Minibinder design against a LAGLIDADG endonuclease

A phenylalanine on one of the target's helices marks this site, ringed in the starting model by phenylalanines from a two-helix minibinder. The target is a LAGLIDADG endonuclease from leotiomyceta. All structures and binding effects described here are computed, not measured.

Target sequence: MAGFVTGEGCFFVKTSKSKTHKLGISVTLNFIIVQNIRDAFLMESFVDFIGCGSFSIAEKSGIARFTVSNFSKIVDVIIPIFEEYPVLGEKAKDFKDFKEVSVLIKSKAHLNSEGLNKILLIKSNMNFKREL

Starting binder: SERERRLEIAEKLFEEASESFRAFLKERKRERRRSGGKRSFSKEDQAEFKAHFATFFNAISLAKELQ

This is the structural model for those sequences.
């Protein structure tokens, strides 16, 4: 079989303990593409062209990773790409949830208990059968 | 099986998407070299990159769903 697809693209809601946040939890959005190191040249170009994100290689695993975690770039660059060129398949549901969380963060709803709990519920239902 | 057939199709579509994307970037690199490194991306280049990027993402994702 010519070529082997071993990667995944994901929309993630991450939560972390944080002493600098009122509720003790910080919320971030991550967009991640993981693929075989064969595609490292292609994926490294994403940083320059998109104007954001980071690129790394895990040589031991043979994996290339492109990550965007900056909130303004998620909202202004990543989400608009997929609003114009829709996400297909099962990940379309994750993209919808990812956008909903972005709206909650933009309105600062995540800084109160009700909004944070809503985000945590959305997160709990995302990426149910997918792992990175 | 039908699942195996769909996976073969998805992997072929990924290879075609990856090759097309690489060709686009190679041409941009060639054009940049001719301009001495001064060429900026046009609005059309930006749109074409976004289409390739989304296609690449979807090809990876759909192949993963079938594995």
């Amino acid at each position: 079989m010519a070529g082997f697809v071993t990667g995944e693209g994901c929309f993630f809601v991450k939560t972390s303990k944080s002493k600098t946040h009122k509720l003790g939890i910080s919320v971030t959005l991550n967009f991640i593409i993981v693929q075989n190191i064969r595609d490292a040249f292609l994926m490294e170009s994403f940083v320059d062209f998109i104007g954001c994100g980071s690129f790394s290689i895990a040589e031991k695993s043979g994996i290339a990773r492109f990550t965007v975690s900056n909130f303004s770039k998620i909202v202004d660059v990543i989400i608009p790409i997929f609003e114009e060129y829709p996400v297909l398949g099962e990940k379309a549901k994750d993209f919808k949830d990812f956008k909903e969380v972005s709206v909650l963060i933009k309105s600062k709803a995540h800084l109160n208990s009700e909004g944070l709990n809503k985000i945590l519920l959305i997160k709990s239902n995302m990426n149910f059968k997918r792992e990175l | 099986s039908e699942r195996e057939r769909r996976l073969e199709i998805a992997e072929k579509l990924f290879e075609e998407a990856s090759e097309s994307f690489r060709a686009f970037l190679k041409e941009r690199k060639r054009e940049r070299r001719r301009s001495g490194g001064k060429r900026s991306f046009s609005k059309e280049d930006q749109a074409e990159f976004k289409a390739h990027f989304a296609t690449f993402f979807n090809a990876i994702s759909l192949a993963k769903e079938l594995q």

That residue is the target's Phe46, part of a hydrophobic surface that includes its Phe31, Ile33 and Phe82. The binder's second helix lies across this surface, while its first passes the target's Val5, Arg38 and Leu42. Each variant is made from and compared with the working design, the best so far.

F14M with A47L is expected to make little difference. On the binder's first helix, methionine gives up phenylalanine's packing against target Val5 and only grazes Gln35. On the second, leucine remains as marginal to target Tyr85 as alanine is. Neither substitution is kept.

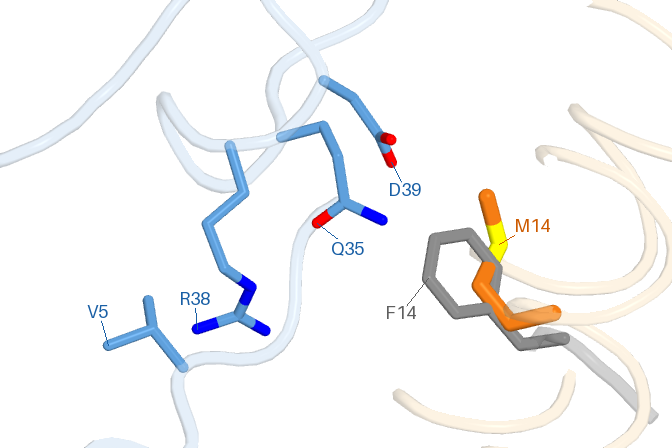
F14M is shown near target Val5, Gln35 and Asp39, with the old side chain gray, the new one orange and target residues blue. These views use one predicted model apiece and draw its polar contacts as dashes; the description keeps to bonds found in a majority of the models.

Combining A51G, L62N and E65Q leaves the prediction level, and the starting design stays. The second helix loosens its contact with target Tyr85, and binder Asn62 lets go of target Leu88. Binder Gln65 still rests against target Glu90, shedding both a backbone hydrogen bond and a close like charge, effects that may offset each other.

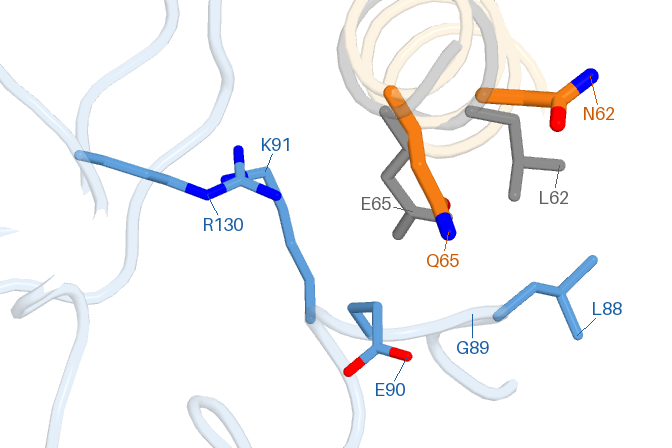
E65Q and L62N are shown with target Leu88, Gly89 and Glu90.

E15K, F53K and S61A together are expected to hurt severely and are dropped. The variant cannot be placed reliably, so only the old contacts offer clues. Binder Phe53 normally sits among target Phe31, Ile33, Phe46 and Phe82, where burying lysine is probably costly. However, E15K also reverses the charge facing target Arg38, so the blame cannot be assigned to one change.

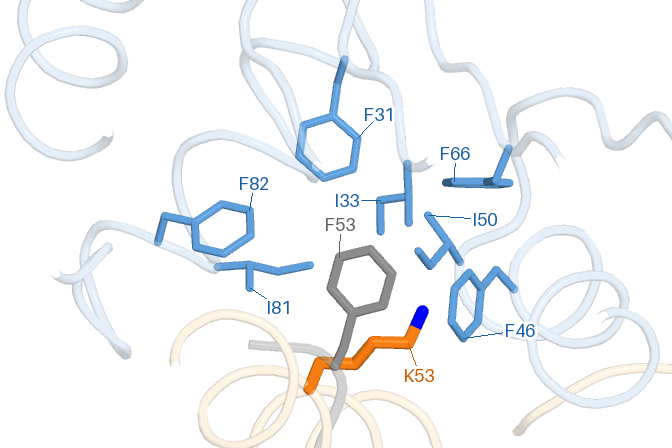
F53K is laid onto the earlier design's pose among target Phe31, Ile33, Phe46 and Phe82.

The pair I60L and S61N is expected to help, and becomes the working design. Binder Leu60 keeps isoleucine's contacts with target Gly7 and Glu8. Next to it, asparagine touches target Lys91 as serine does, but also hydrogen-bonds to the backbone of Gly9. The amide's longer reach may explain the gain, though neither substitution is tested alone.

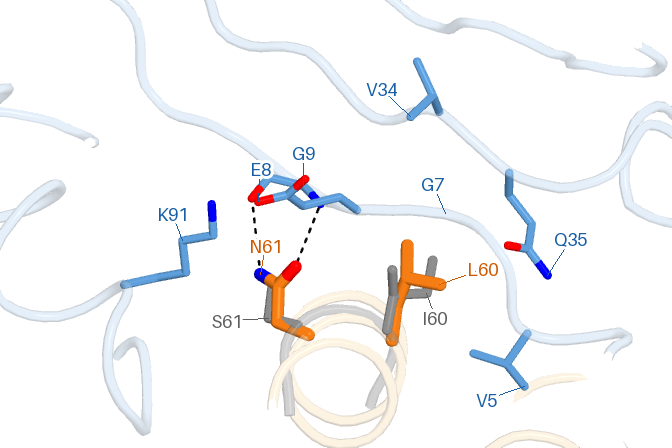
I60L and S61N appear beside target Gly7, Glu8, Gly9 and Lys91.

With F14W, R28Q and L60N, the expected effect is to hurt greatly, so none is kept. Binder Trp14 meets target Phe4 instead of Val5 and Gln35, Gln28 stays against target Phe49, and Asn60 trades packing on target Glu8 for a hydrogen bond to Gln35. Binder Glu15 also loses its salt bridge to target Arg38, perhaps displaced by its bulkier neighbor.

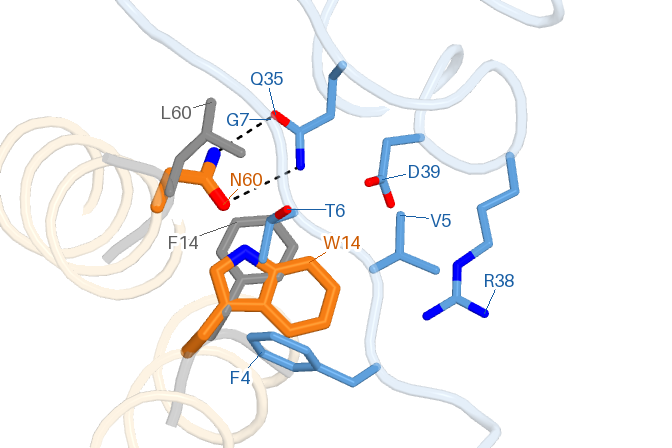
L60N and F14W are shown with target Phe4, Val5, Gly7 and Gln35.

L25V plus F56W is expected to help, and both carry forward. On the second helix, tryptophan retains phenylalanine's contacts with target Leu42 and Phe46 and adds Ile33 and Met43, plausibly filling the hydrophobic surface better. Binder Val25 may contribute too, leaving target Leu42 for Phe41 and Ser45 while staying against Phe49.

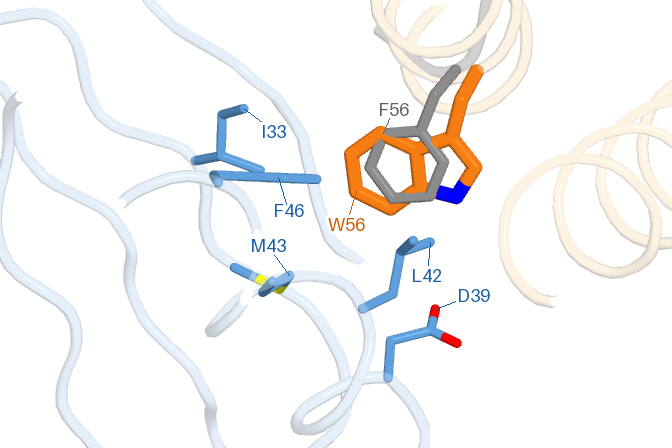
F56W is shown among target Ile33, Leu42, Met43 and Phe46.

Introducing N58W and E65K is expected to hurt, and the variant is set aside. Binder Asn58 hydrogen-bonds to the backbone of target Pro86 and Leu88, and binder Glu65 to that of Glu90. Neither replacement holds any lasting contact. Lysine might seem a natural partner for target Glu90, but no salt bridge forms.

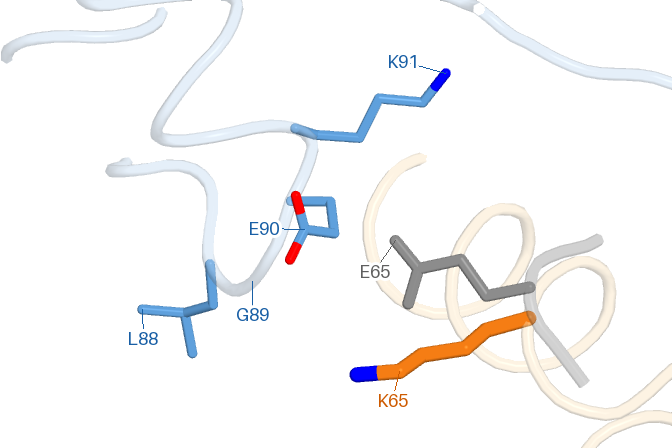
E65K appears beside the target stretch from Leu88 to Lys91.

No clear change is expected from R22G with F41V, so the working design stands. Glycine removes the first helix's salt bridge to target Asp39, which suggests that this pairing is dispensable. In the binder's loop, valine touches target Phe49 just as phenylalanine does.

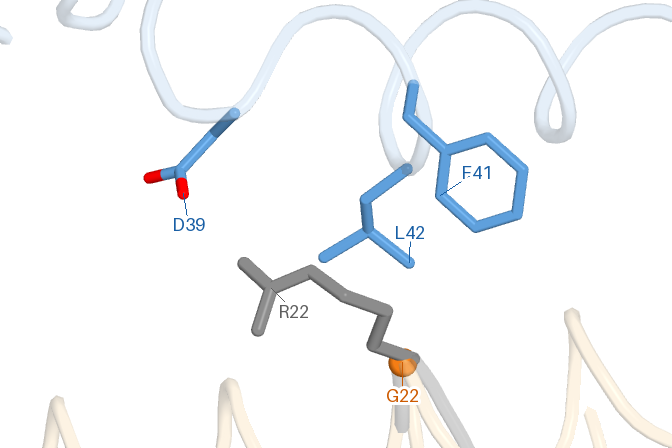
R22G is shown with target Asp39, Phe41 and Leu42.

E15D, R22T and K64A are expected to be neutral together and are not adopted. The shorter side chains preserve much of the interface: binder Asp15 pairs with target Arg38, Thr22 rests on target Phe41, and Ala64 touches target Glu8. The bridge to target Asp39 again disappears without evident cost.

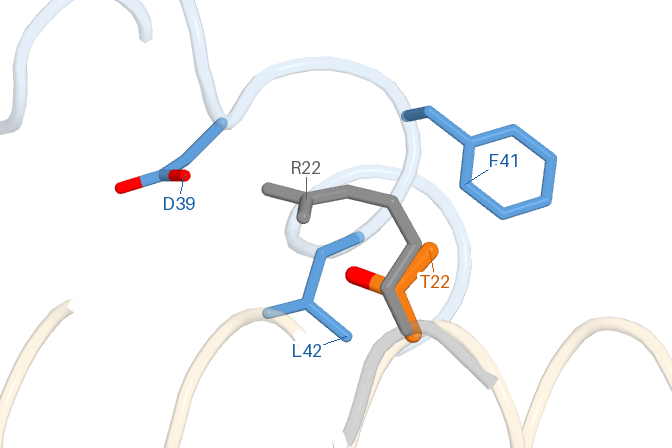
R22T appears near target Asp39, Phe41 and Leu42.

A variant carrying E15D, K29E and A51G is expected neither to help nor to hurt, and is passed over. Here binder Asp15 only brushes target Arg38, Glu29 loses lysine's contact with target Phe41, and Gly51 scarcely reaches target Tyr85. These contacts seem to contribute little.

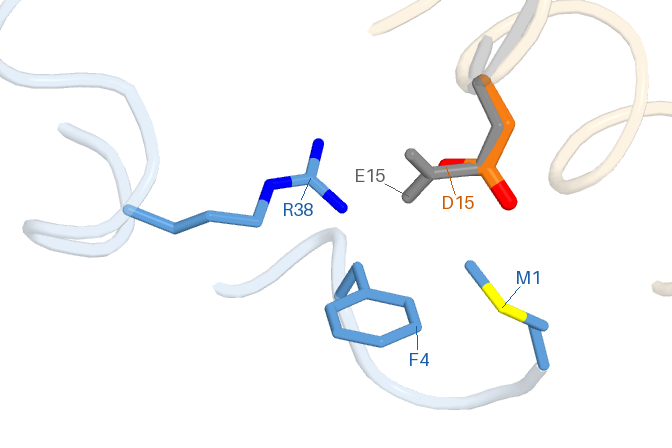
E15D is shown with target Met1, Phe4 and Arg38.

For F41Y with K64H, predicted binding is about the same, and neither is retained. Tyrosine preserves the binder loop's contact with target Phe49. Histidine adds a hydrogen bond to target Glu8, and binder Lys50 gains a salt bridge to target Glu84. The contacts do not explain why these additions bring no benefit.

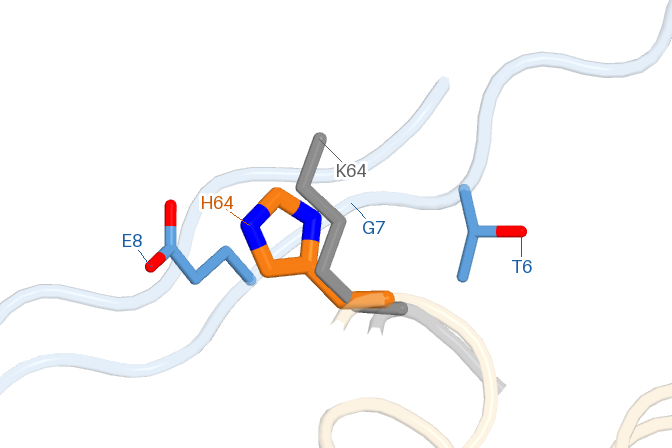
K64H appears beside target Thr6, Gly7 and Glu8.

Together, F21M and E65L are expected to hurt and are discarded. Binder Met21 still covers target Leu42 and Phe46, but leucine's side chain cannot replace glutamate's hydrogen bond to the target Glu90 backbone. As in the variant containing E65K, binder Asn61 loses its bond to target Gly9, suggesting that this end of the helix loosens.

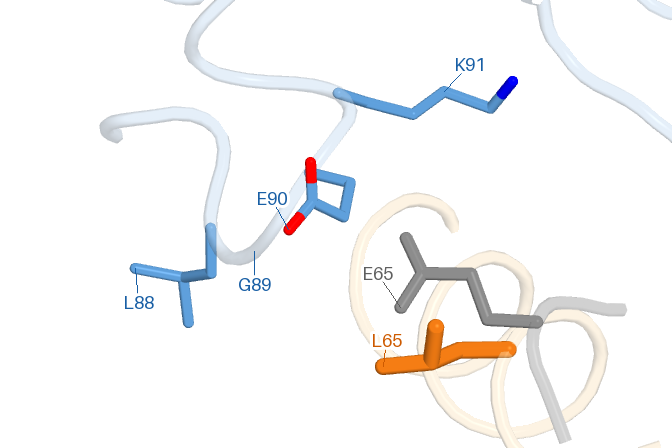
E65L is shown with target Leu88, Gly89, Glu90 and Lys91.

Pairing F21V with F57Q is expected to hurt, so both phenylalanines stay. Binder Val21 no longer reaches target Phe46. Binder Gln57 keeps target Ile33 and Phe82 but loses Gly9, Phe11, Phe31 and Val87. Both changes probably leave hydrophobic surface poorly covered.

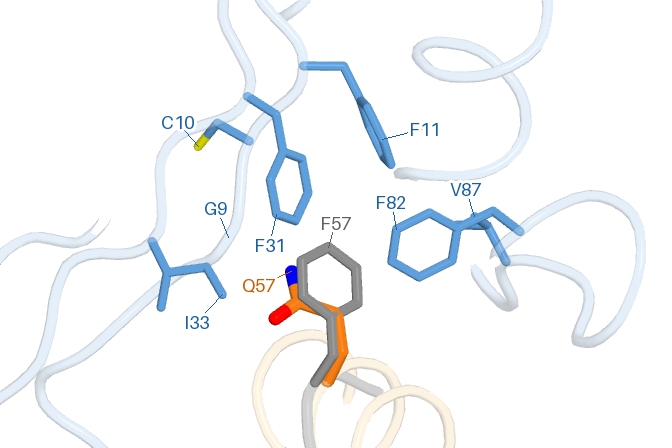
F57Q is shown among target Phe11, Phe31, Ile33, Phe82 and Val87.

L60D and E65D have little expected effect and are not carried forward. Binder Asp60 exchanges leucine's packing for a hydrogen bond to target Gln35, while Asp65 preserves the bond to the target Glu90 backbone. Polarity at binder position 60 is therefore unlikely to explain, by itself, the large setback in the variant containing L60N.

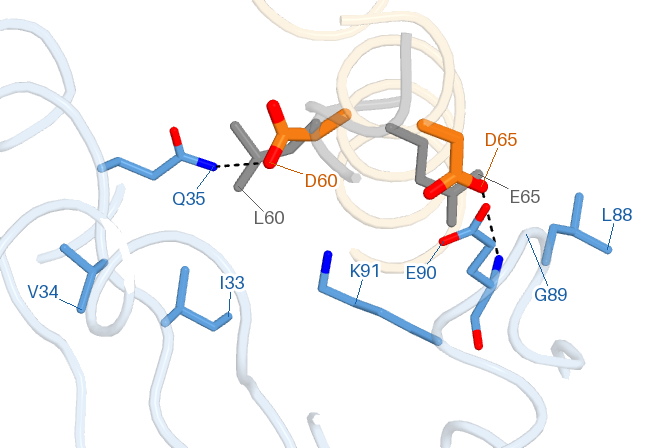
E65D and L60D appear with target Gln35, Gly89 and Glu90.

V25P alongside R28K is expected to hurt and is rejected. The contacts offer no explanation, since both positions keep their partners, including target Phe49. Proline lacks the backbone amide hydrogen that a helix uses, so it may destabilize the binder's first helix.

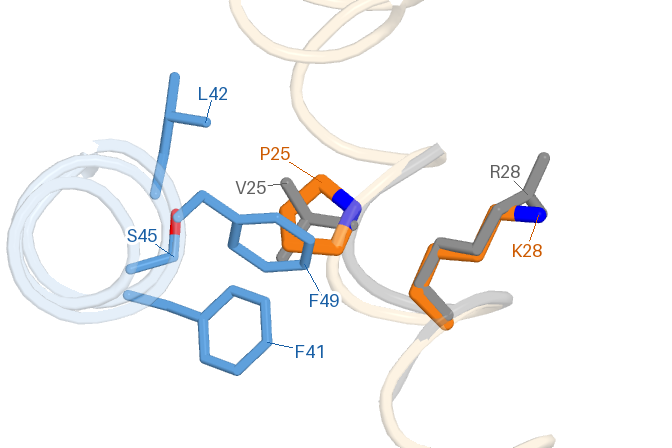
V25P and R28K are shown against target Phe41, Ser45 and Phe49.

The combination of F49L, A51L and N58Q is expected to hurt, leaving the working design unchanged. Binder Gln58 preserves the backbone bonds to target Pro86 and Leu88, and Leu51 still meets target Tyr85. The likelier cause is binder Leu49, which touches target Phe49 but lacks the ring's reach to Phe46 and Ile50.

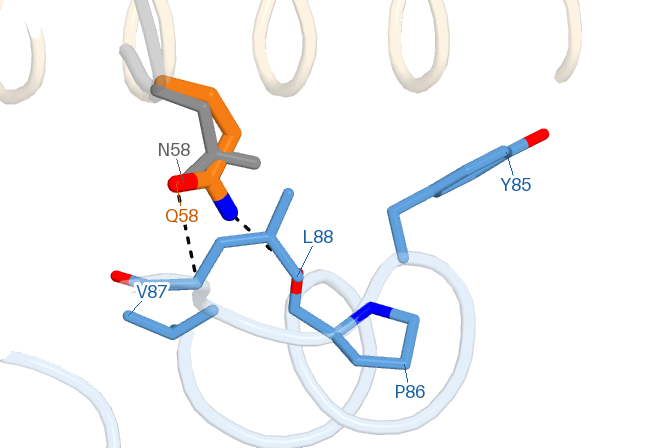
N58Q appears beside target Tyr85, Pro86, Val87 and Leu88.

Making K29W and A54F is expected to hurt, and neither is kept. Tryptophan leaves target Phe41 to spread over Glu44, Ser45, Asp48 and Phe49, hydrogen-bonding to Asp48. Binder Phe54 adds target Ile81 and Phe82 to alanine's contact with Tyr85. Yet binder Val25 and Arg28 lose target Phe49, and binder Lys50 loses target Ile81, so the added bulk may crowd out neighbors.

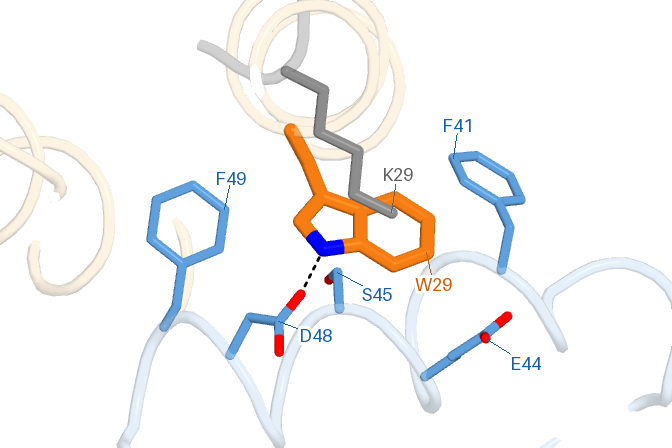
K29W is shown with target Phe41, Glu44, Ser45, Asp48 and Phe49.

R22T, K29Y and Q46K are expected to help and enter the working design. Tyrosine keeps lysine's contact with target Phe41, adds Ser45 and Phe49, and hydrogen-bonds to Asp48. It is the likeliest contributor, though not isolated: binder Thr22 gives up the bridge to target Asp39, and Lys46 only skims target Phe49. Binder Lys50 pairs with target Glu84, but also does so in variants that bring no gain.

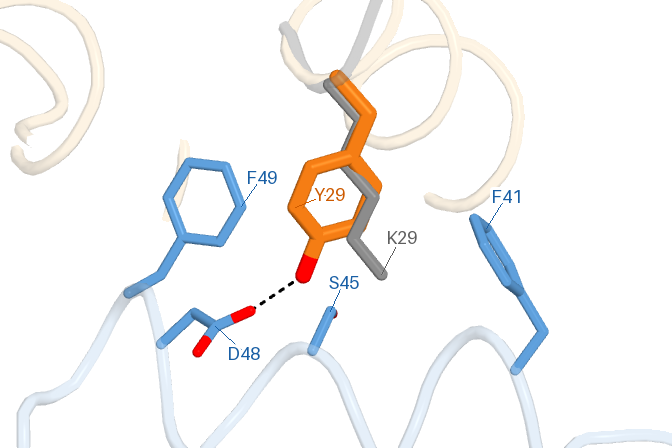
K29Y is shown with target Phe41, Ser45, Asp48 and Phe49.

The best design overall thus carries R22T, L25V, K29Y, Q46K, F56W, I60L and S61N. Together they are expected to help greatly relative to the start, and the interface is modelled with confidence.

Final binder: SERERRLEIAEKLFEEASESFTAFVKERYRERRRSGGKRSFSKEDKAEFKAHFATWFNALNLAKELQ

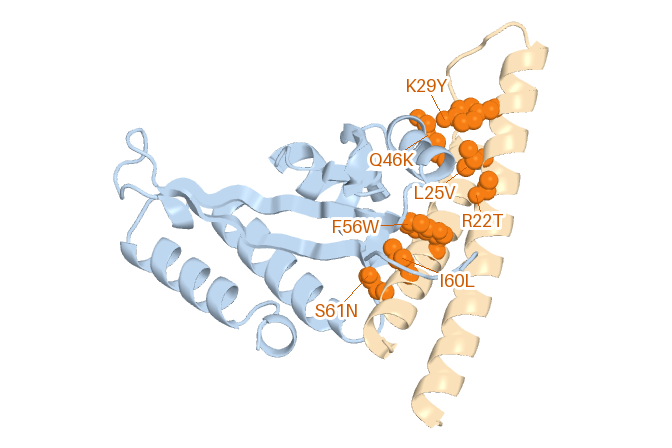
The whole final complex is shown with the target pale blue, the binder pale orange and side chains that differ from the start as orange spheres.

The predictions favor an aromatic core, with binder Phe21, Phe49, Phe53, Trp56 and Phe57 covering the surface around target Phe46, Ile33 and Phe82. On the first helix, they favor a compact valine at 25 and a tyrosine at 29, whose ring and hydroxyl suit the mix of aromatic and polar residues opposite. On the second, they favor polar side chains that reach the target's backbone, namely asparagine at 58 and 61 (with leucine at 60) and glutamate at 65, where aspartate and glutamine also appear tolerated. Salt bridges to target Arg38 and Asp39 seem optional. Because the substitutions come in groups, the cautions are inferences: avoid charged or smaller residues in the aromatic core, proline within the first helix, large rings at binder positions 54 and 58, tryptophan at 14, and lysine or leucine at 65.